The target was a DUF3806 domain-containing protein from Actinomycetes.

Target sequence: MSLPVPLTVETAAALADSVVDAARQLNGVELDFSEASLAQVDAILDEFHEIGSRATASATVAFGAYIGEVLVRNAGYRWRDTTAEERDLYGGWPMVVARDADQKVANPIGKAFKRVDNGPGEGVAFFYTVMAQS

Starting minibinder: MSIKEKREKLLAFFLEYEKEWDEEVKEFFKEFLKSSNFSPEAFFEFFKEFYEKFKGKGFDFNFFNKLLNELY

Structure prediction before any mutation:
Amino acid sequence: MSLPVPLTVETAAALADSVVDAARQLNGVELDFSEASLAQVDAILDEFHEIGSRATASATVAFGAYIGEVLVRNAGYRWRDTTAEERDLYGGWPMVVARDADQKVANPIGKAFKRVDNGPGEGVAFFYTVMAQS
Amino acid sequence: MSIKEKREKLLAFFLEYEKEWDEEVKEFFKEFLKSSNFSPEAFFEFFKEFYEKFKGKGFDFNFFNKLLNELY
């Protein structure tokens, strides 16, 4: 899957929506932006792990946007550009989700790549549980 | 990442930054690092309690957020 739009703060939600369509058409699953749907995302990213990170990189970015959007819709986060310091800290990712209420910041795109690169020990559902707690 | 690796990263983070922190923050970390209970649940509670206890107290969460995203 290639990205239908570039990833920006303004396009992240639309990119996440495209993941719903792709999951339906290619994987036969219905993603609904719920916390529970992240188990299905873990399963899809496990397939990407078996295929290899380079071949799945664009799809992995898109699934990272989906994970971030689940945090936005359910846990009080918002998308924003990374600061220069954060880009240095997070390995150059241009965007994060941040929660102003407690200053927590999550890097869901980086997390999606970790899941693909390293396998089931990097589960995205548990990542959500950690980042969503208040 | 294994529980052992998470503990090693938390200790390294503490040693790198602790001299810049108030005693309350240092003691919170030390109490956890000296415990023998390093389960996934213990780490989950440590981070939950840390954010709750130190939000609004002027603590710079930037590097702590980095640590959280490295561990999870």
């Amino acid at each position: 899957m290639s990205l239908p739009v570039p990833l920006t703060v303004e396009t992240a939600a639309a990119l996440a929506d495209s993941v719903v369509d792709a999951a339906r058409q290619l994987n036969g699953v219905e993603l609904d932006f719920s916390e529970a749907s992240l188990a299905q995302v873990d399963a899809i990213l496990d397939e990407f792990h078996e295929i290899g990170s380079r071949a799945t990189a664009s799809a992995t970015v898109a699934f990272g946007a989906y994970i971030g959007e689940v945090l936005v819709r359910n846990a009080g986060y918002r998308w924003r550009d990374t600061t220069a310091e954060e880009r240095d800290l997070y390995g150059g990712w241009p965007m994060v989700v941040a929660r102003d209420a407690d200053q927590k910041v999550a890097n869901p795109i980086g997390k999606a790549f970790k899941r693909v690169d390293n396998g089931p020990g990097e589960g995205v559902a548990f990542f959500y549980t950690v980042m969503a707690q208040s | 990442m294994s529980i052992k690796e998470k503990r090693e990263k938390l200790l390294a983070f503490f040693l790198e930054y602790e001299k810049e922190w108030d005693e309350e923050v240092k003691e919170f970390f030390k109490e956890f690092l000296k415990s023998s209970n390093f389960s996934p649940e213990a780490f989950f509670e440590f981070f939950k309690e840390f954010y709750e206890k130190f939000k609004g107290k002027g603590f710079d969460f930037n590097f702590f957020n980095k640590l959280l995203n490295e561990l999870y």

Every structure and every change in binding here was predicted by computation, not measured.

## Step 1: N69H

We began in the binder's fourth helix, with N69H. The asparagine hydrogen-bonded to the target's backbone at V105 and N107, rested against A106, and bonded to K114 through its own backbone.

The result was a large predicted loss, and the variant could not be placed reliably on the target. Histidine's bulkier ring probably could not reproduce the amide's bonding geometry. The starting design remained the template, our best design so far.

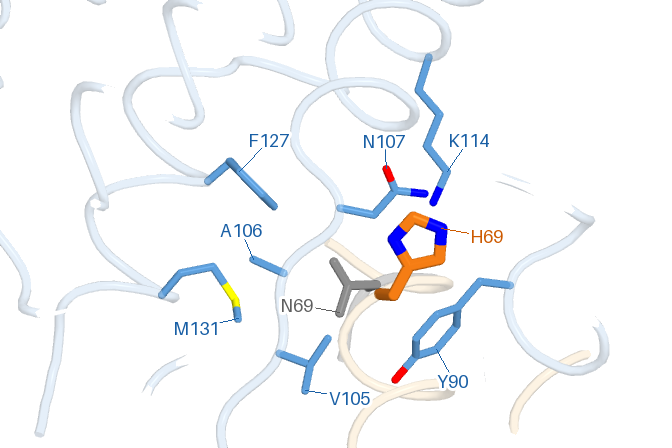
N69H near target V105, A106, N107 and K114, with the old side chain gray, the new one orange and target residues blue. Only one of the repeated predictions is pictured each time, with dashes for its possible hydrogen bonds; the text counts only contacts that most of the models share.

## Step 2: F61Y

F61Y added a hydroxyl to a helix 4 ring that lay against the target's Q103.

Predicted binding was much weaker, so F61 stayed. No dependable complex emerged, though the hydroxyl may have lacked room or a bonding partner.

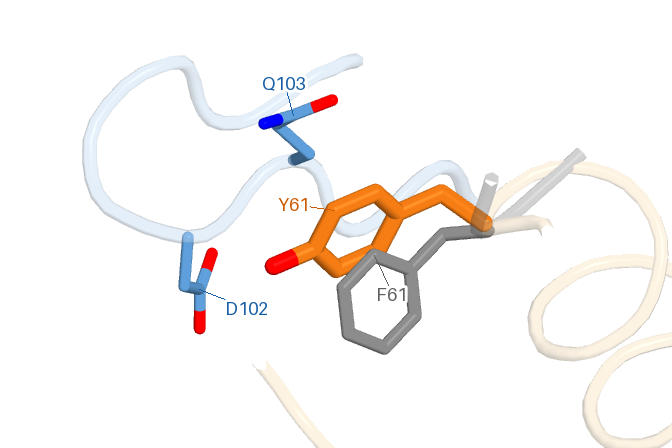
F61Y beside target D102 and Q103.

## Step 3: F47L and N65I

This step paired F47L in helix 3 with N65I in helix 4. F47 only grazed the target's Q133, whereas N65 hydrogen-bonded to the target's backbone at Q103 and V105 and sat against K104 and V105.

The pair was predicted to bind far worse and was dropped, its placement uncertain. Isoleucine's side chain cannot hydrogen-bond, which made N65I the likelier culprit, although neither substitution was tried alone.

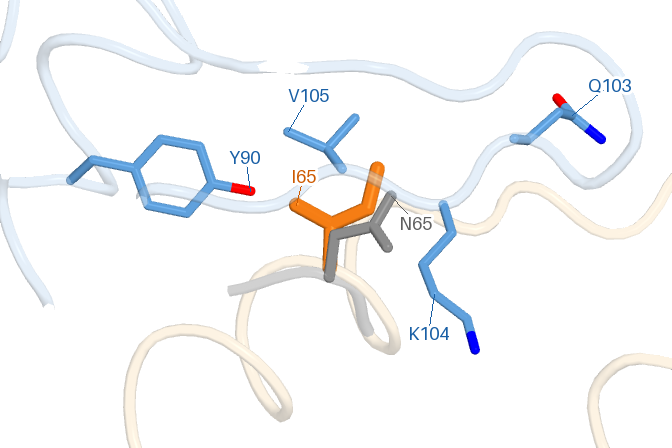
N65I overlaid on the template's pose, near target Q103, K104 and V105.

## Step 4: N62R and L68A

N62R and L68A both fell in helix 4. N62 hydrogen-bonded to the target's E85, and L68 nestled among target K104, V130 and M131.

A large predicted loss ruled the pair out. With no trustworthy structure, the cause stayed open: arginine may have been too long despite its suitable charge, or alanine may have left a hydrophobic gap.

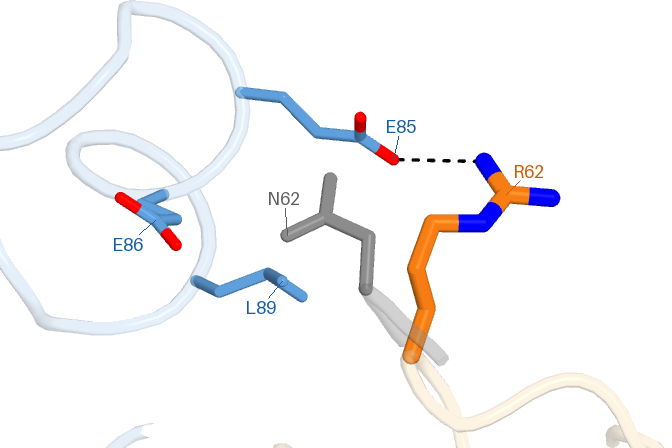
N62R with target E85, E86 and L89.

## Step 5: K48N

In helix 3, K48N shortened a lysine that leaned on the target's Q133.

Predicted binding fell sharply, with no clear docking arrangement, and the lysine was kept. Asparagine has less reach and is less comfortable in a helix, and either could have mattered.

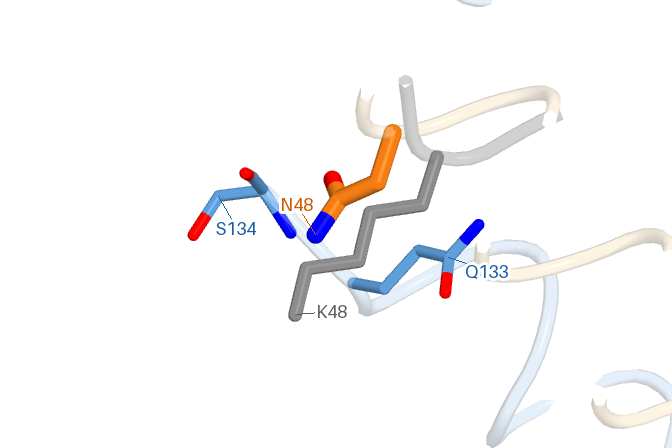
K48N superimposed on the template's pose, beside target Q133 and S134.

## Step 6: F63T

Back in helix 4, F63T replaced a ring that pressed against the target's L89.

This variant was predicted to bind much worse and was set aside. Its position on the target was unresolved, but a small, polar threonine would plausibly cover that leucine poorly.

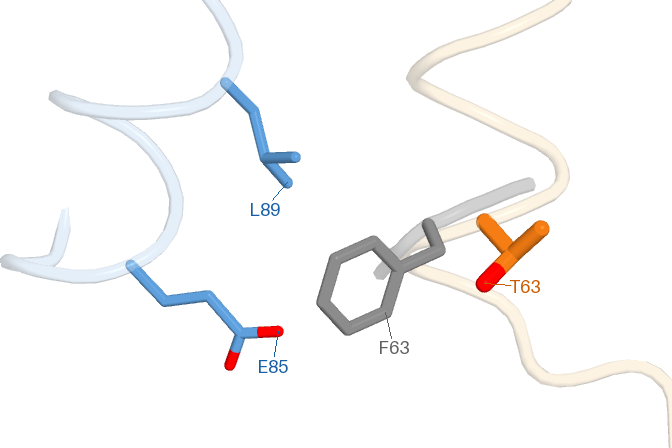
F63T near target E85 and L89.

## Step 7: P40E and Y72F

Next came P40E in helix 3 and Y72F at the binder's C-terminus. P40 had no consistent target contact. Y72 lay against target F126 and V130, with its backbone hydrogen-bonded to K111.

Together they gave a large predicted gain and became the new template. E40 now rested on target F126, while F72 kept the tyrosine's contacts. New hydrogen bonds ran from the backbones of binder G56 and K66 to target Q103 and Y90, respectively. Removing proline may have eased the helix into place, and phenylalanine may have better suited the hydrophobic patch, but the credit belonged to the pair.

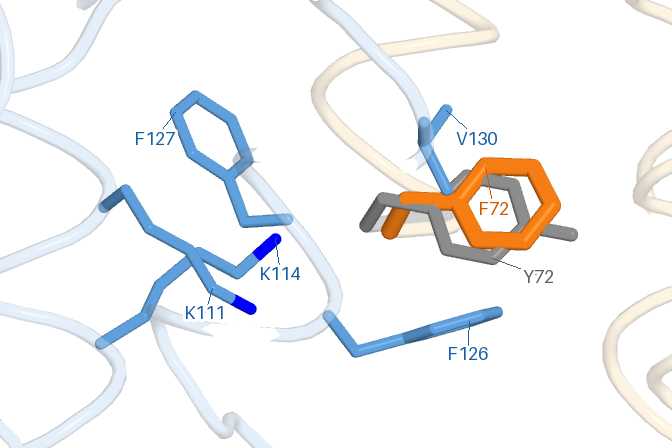
Y72F among target K111, F126 and V130.

## Step 8: F44L and Y51F

F44L and Y51F altered helix 3, where F44 touched target T129, V130 and Q133, and Y51 touched target K104.

Predicted binding was far weaker than the template's, and neither was retained. L44 kept V130 and Q133, adding a backbone hydrogen bond to the latter, but missed T129. F51 still met K104. Binder K55 left target D102, and the new G56 and K66 bonds vanished, suggesting a wider shift that either substitution could have caused.

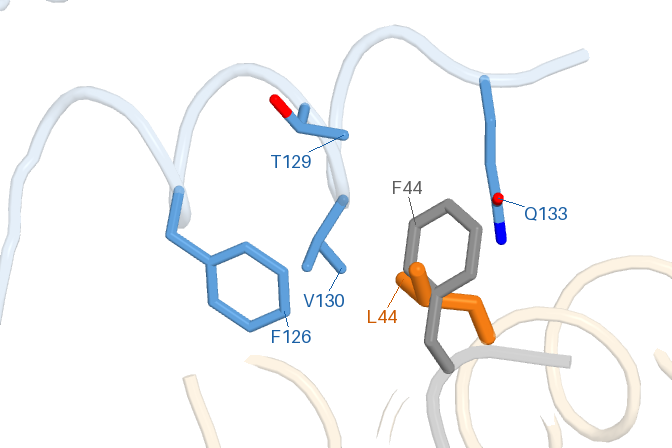
F44L facing target F126, T129, V130 and Q133.

## Step 9: K6R

K6R took us to helix 1, and a lysine with no lasting contact with the target.

The predicted loss was large, so K6 remained. R6 brushed target F126, and binder M1 gained a backbone bond with target G121, but the K55 contact and the G56 and K66 bonds were lost. Perhaps the binder tilted, since the local contact explained little.

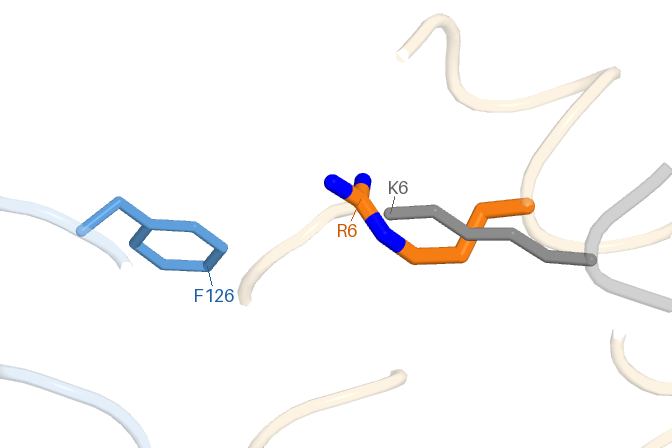
K6R beside target F126.

## Step 10: F47Q and E70R

Here F47Q in helix 3 accompanied E70R in helix 4. F47 had no persistent target contact in this template, and E70's backbone hydrogen-bonded to target K114.

The combination was predicted to bind much worse and went no further. No convincing complex was found. Glutamine might have disturbed the binder's own core, or arginine might have been repelled by K114.

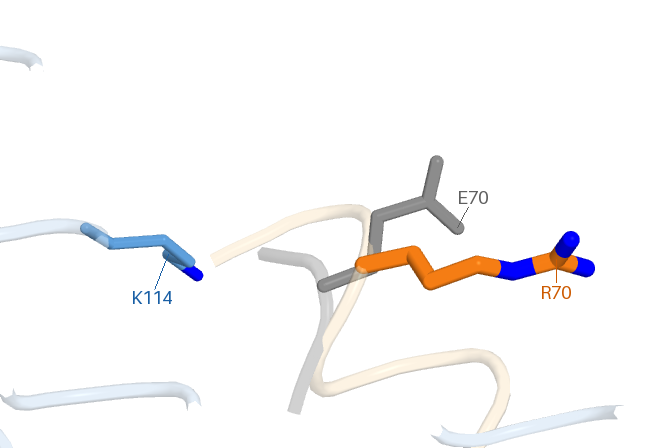
E70R laid onto the template's pose, next to target K114.

## Step 11: M1A and F72E

M1A and F72E changed both ends of the binder. M1 skimmed target E122, while F72 covered target F126 and V130 and bonded through its backbone to K111.

Predicted binding weakened greatly, leaving the pose uncertain and the template unchanged. A charge on that hydrophobic patch seemed the likelier problem, though M1A could have contributed.

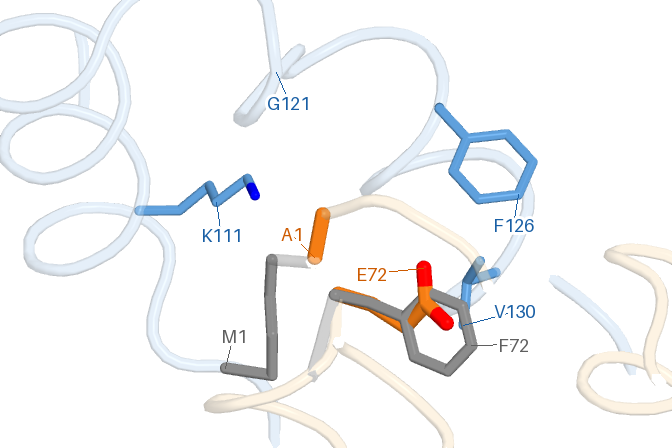
F72E and M1A with target K111, G121, F126 and V130.

## Step 12: K66W

K66W put tryptophan into helix 4, where the lysine touched target L89 and its backbone hydrogen-bonded to target Y90.

A large predicted loss kept lysine in place. W66 still met L89, but the Y90 bond disappeared, as did helix 3 contacts with target T129, Q133 and K104. The rigid, bulky ring may have pushed the binder out of alignment.

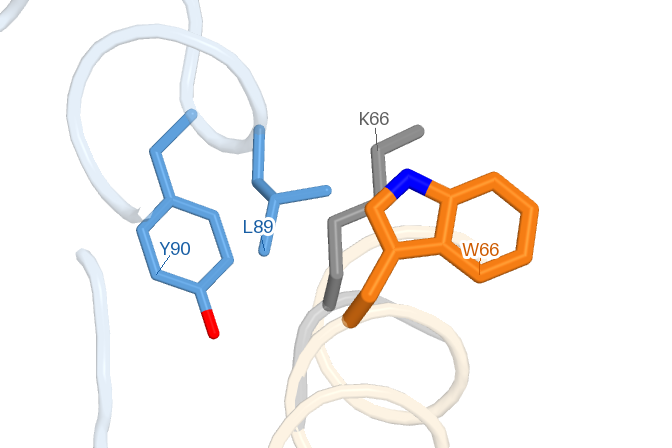
K66W against target L89 and Y90.

## Step 13: K48L

K48L returned to the helix 3 lysine resting on target Q133.

Leucine was predicted to bind far worse and was discarded. It made no stable target contact, and binder F44, Y51 and K55 lost target T129, K104 and D102, respectively. Since leucine favors helices, lysine's length or charge better explained the losses with both leucine and asparagine.

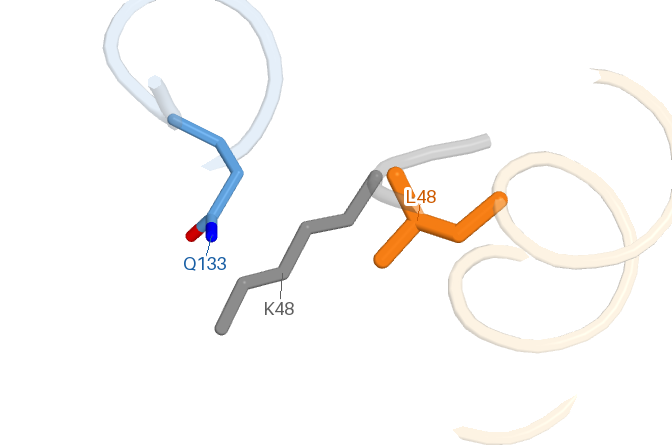
K48L near target Q133.

## Step 14: F44V

F44V placed a small, branched side chain in helix 3, where phenylalanine lay across target T129, V130 and Q133.

Predicted binding was stronger, and this became the template. V44 touched target F126 instead and hydrogen-bonded through its backbone to Q133, while binder K66 settled against target Y90. Valine's compact shape may have allowed a closer fit. Leucine had made the same backbone bond in a losing pair, so that bond did not guarantee a gain.

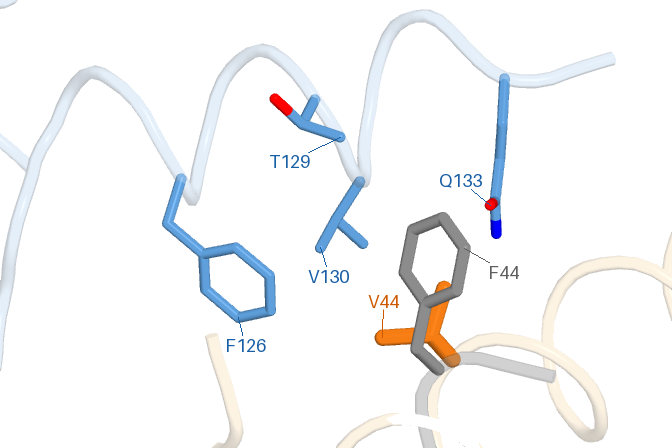
F44V with target F126, T129, V130 and Q133.

## Step 15: F61I and N65M

In helix 4, F61I replaced the ring on target Q103, and N65M replaced the amide bonded to the target's backbone at Q103 and V105.

The pair brought a large predicted loss and was rejected. I61 hardly reached Q103, and M65 lay against K104 and V105 without those hydrogen bonds. As with N65I, losing the amide was a plausible cause, but again a second substitution clouded the picture.

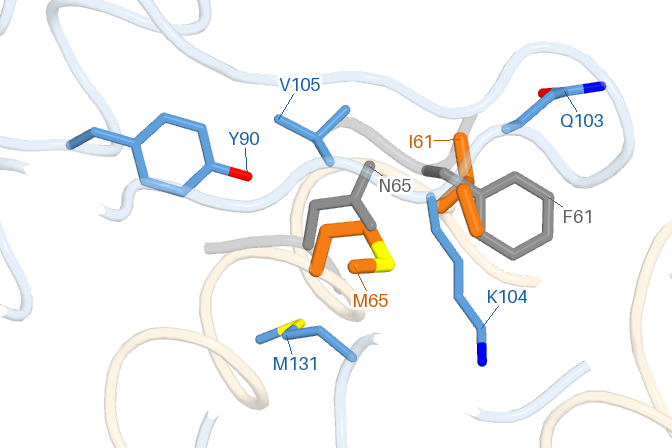
N65M and F61I along target Q103, K104 and V105.

## Step 16: F38Y and L68A

This step combined F38Y, at a loop position without regular target contact, and L68A in helix 4, where leucine now touched target K104 and M131.

Predicted binding was much weaker, and the template stood. Y38 found no steady partner, A68 only grazed target V130 and M131, and the V44 and G56 backbone bonds were lost. Alanine probably left a cavity, though L68A was never isolated.

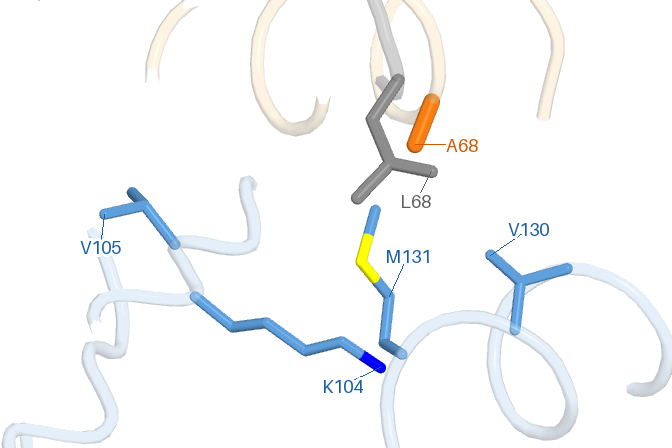
L68A among target K104, V105, V130 and M131.

## Step 17: V44E

V44E introduced a charge in helix 3, where valine met target F126 and bonded through its backbone to Q133.

The variant was predicted to bind far worse, so valine stayed. E44 still touched F126, but the Q133 bond went, as did binder F63's contact with target E85. A carboxylate was probably costly to bury beside such nonpolar neighbors.

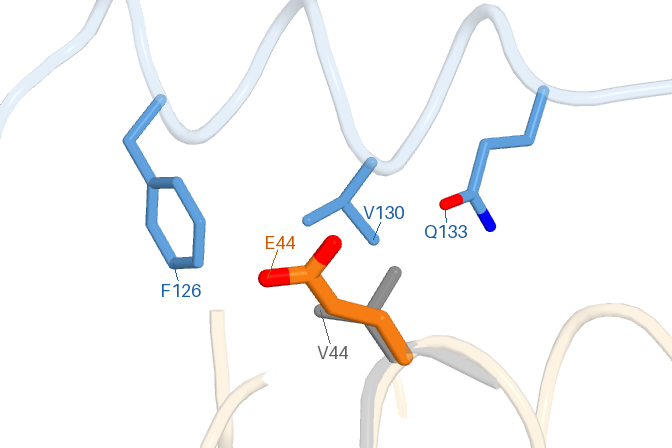
V44E near target F126, V130 and Q133.

## Step 18: E70M

E70M removed the charge from the helix 4 residue whose backbone hydrogen-bonded to target K114.

The outcome was a large predicted loss, and glutamate was retained. M70 made only glancing contact with K114, while helix 3 lost contacts with target Q133 and K104. Although the original bond used the backbone, glutamate's negative charge may have helped hold K114 nearby, which would also fit the E70R pair.

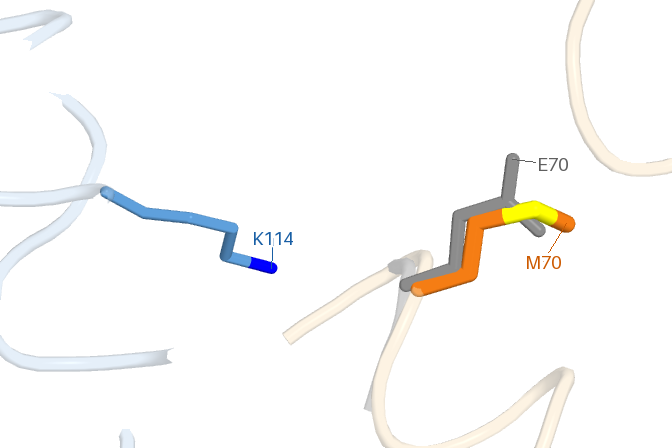
E70M beside target K114.

## Step 19: K6R and F61L

K6R in helix 1 was joined by F61L in helix 4. K6 had no steady target partner, and F61 rested on target Q103.

Predicted binding dropped steeply, and neither was adopted. R6 brushed target F126 and L61 kept Q103, but binder Y51, K55 and G56 lost their contacts with target K104, D102 and Q103, respectively. K6R had been harmful alone, so leucine could not be assigned the blame.

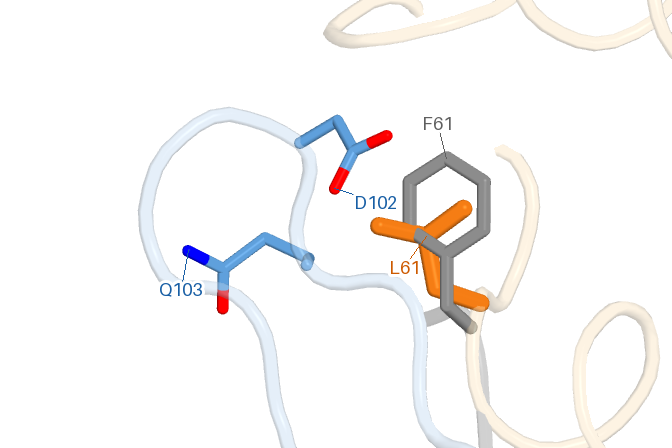
F61L with target D102 and Q103.

## What the predictions favored

The best design came from step 14. It carried P40E, F44V and Y72F, and was predicted to bind far better than the start, with a confidently modelled interface.

Final sequence: MSIKEKREKLLAFFLEYEKEWDEEVKEFFKEFLKSSNFSEEAFVEFFKEFYEKFKGKGFDFNFFNKLLNELF

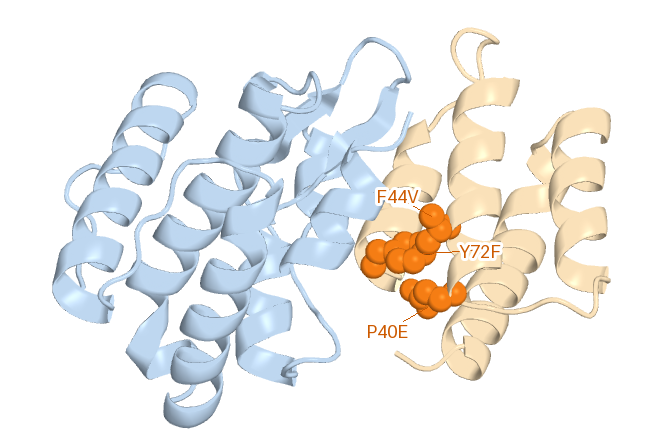
The final complex, with the target pale blue, the binder pale orange, and the P40E, F44V and Y72F side chains as orange spheres.

So what did this target want? Binder helix 4 carried most of the interface. The predictions favored asparagines at 65 and 69, whose amides bonded to the target's backbone at Q103, V105 and N107, and retained N62 facing target E85. Around them sat hydrophobic side chains: F61 on target Q103, F63 on L89, and L68 on K104 and M131. A flexible lysine suited binder position 66, and glutamate suited 70, near target K114.

At the target's F126 and V130 patch, the predictions favored a compact valine at binder position 44, with E40 and the aromatic F72 supported as a pair. Farther along helix 3, they preferred a long lysine at 48, reaching target Q133.

Single substitutions argued against bulky rings at 66 or 69, a hydroxyl on F61, a small polar residue at 63, a negative charge at 44, shorter neutral residues at 48, methionine at 70, and arginine at 6. Paired substitutions suggested, less firmly, avoiding nonpolar residues at 65, alanine at 68, and an acid at 72.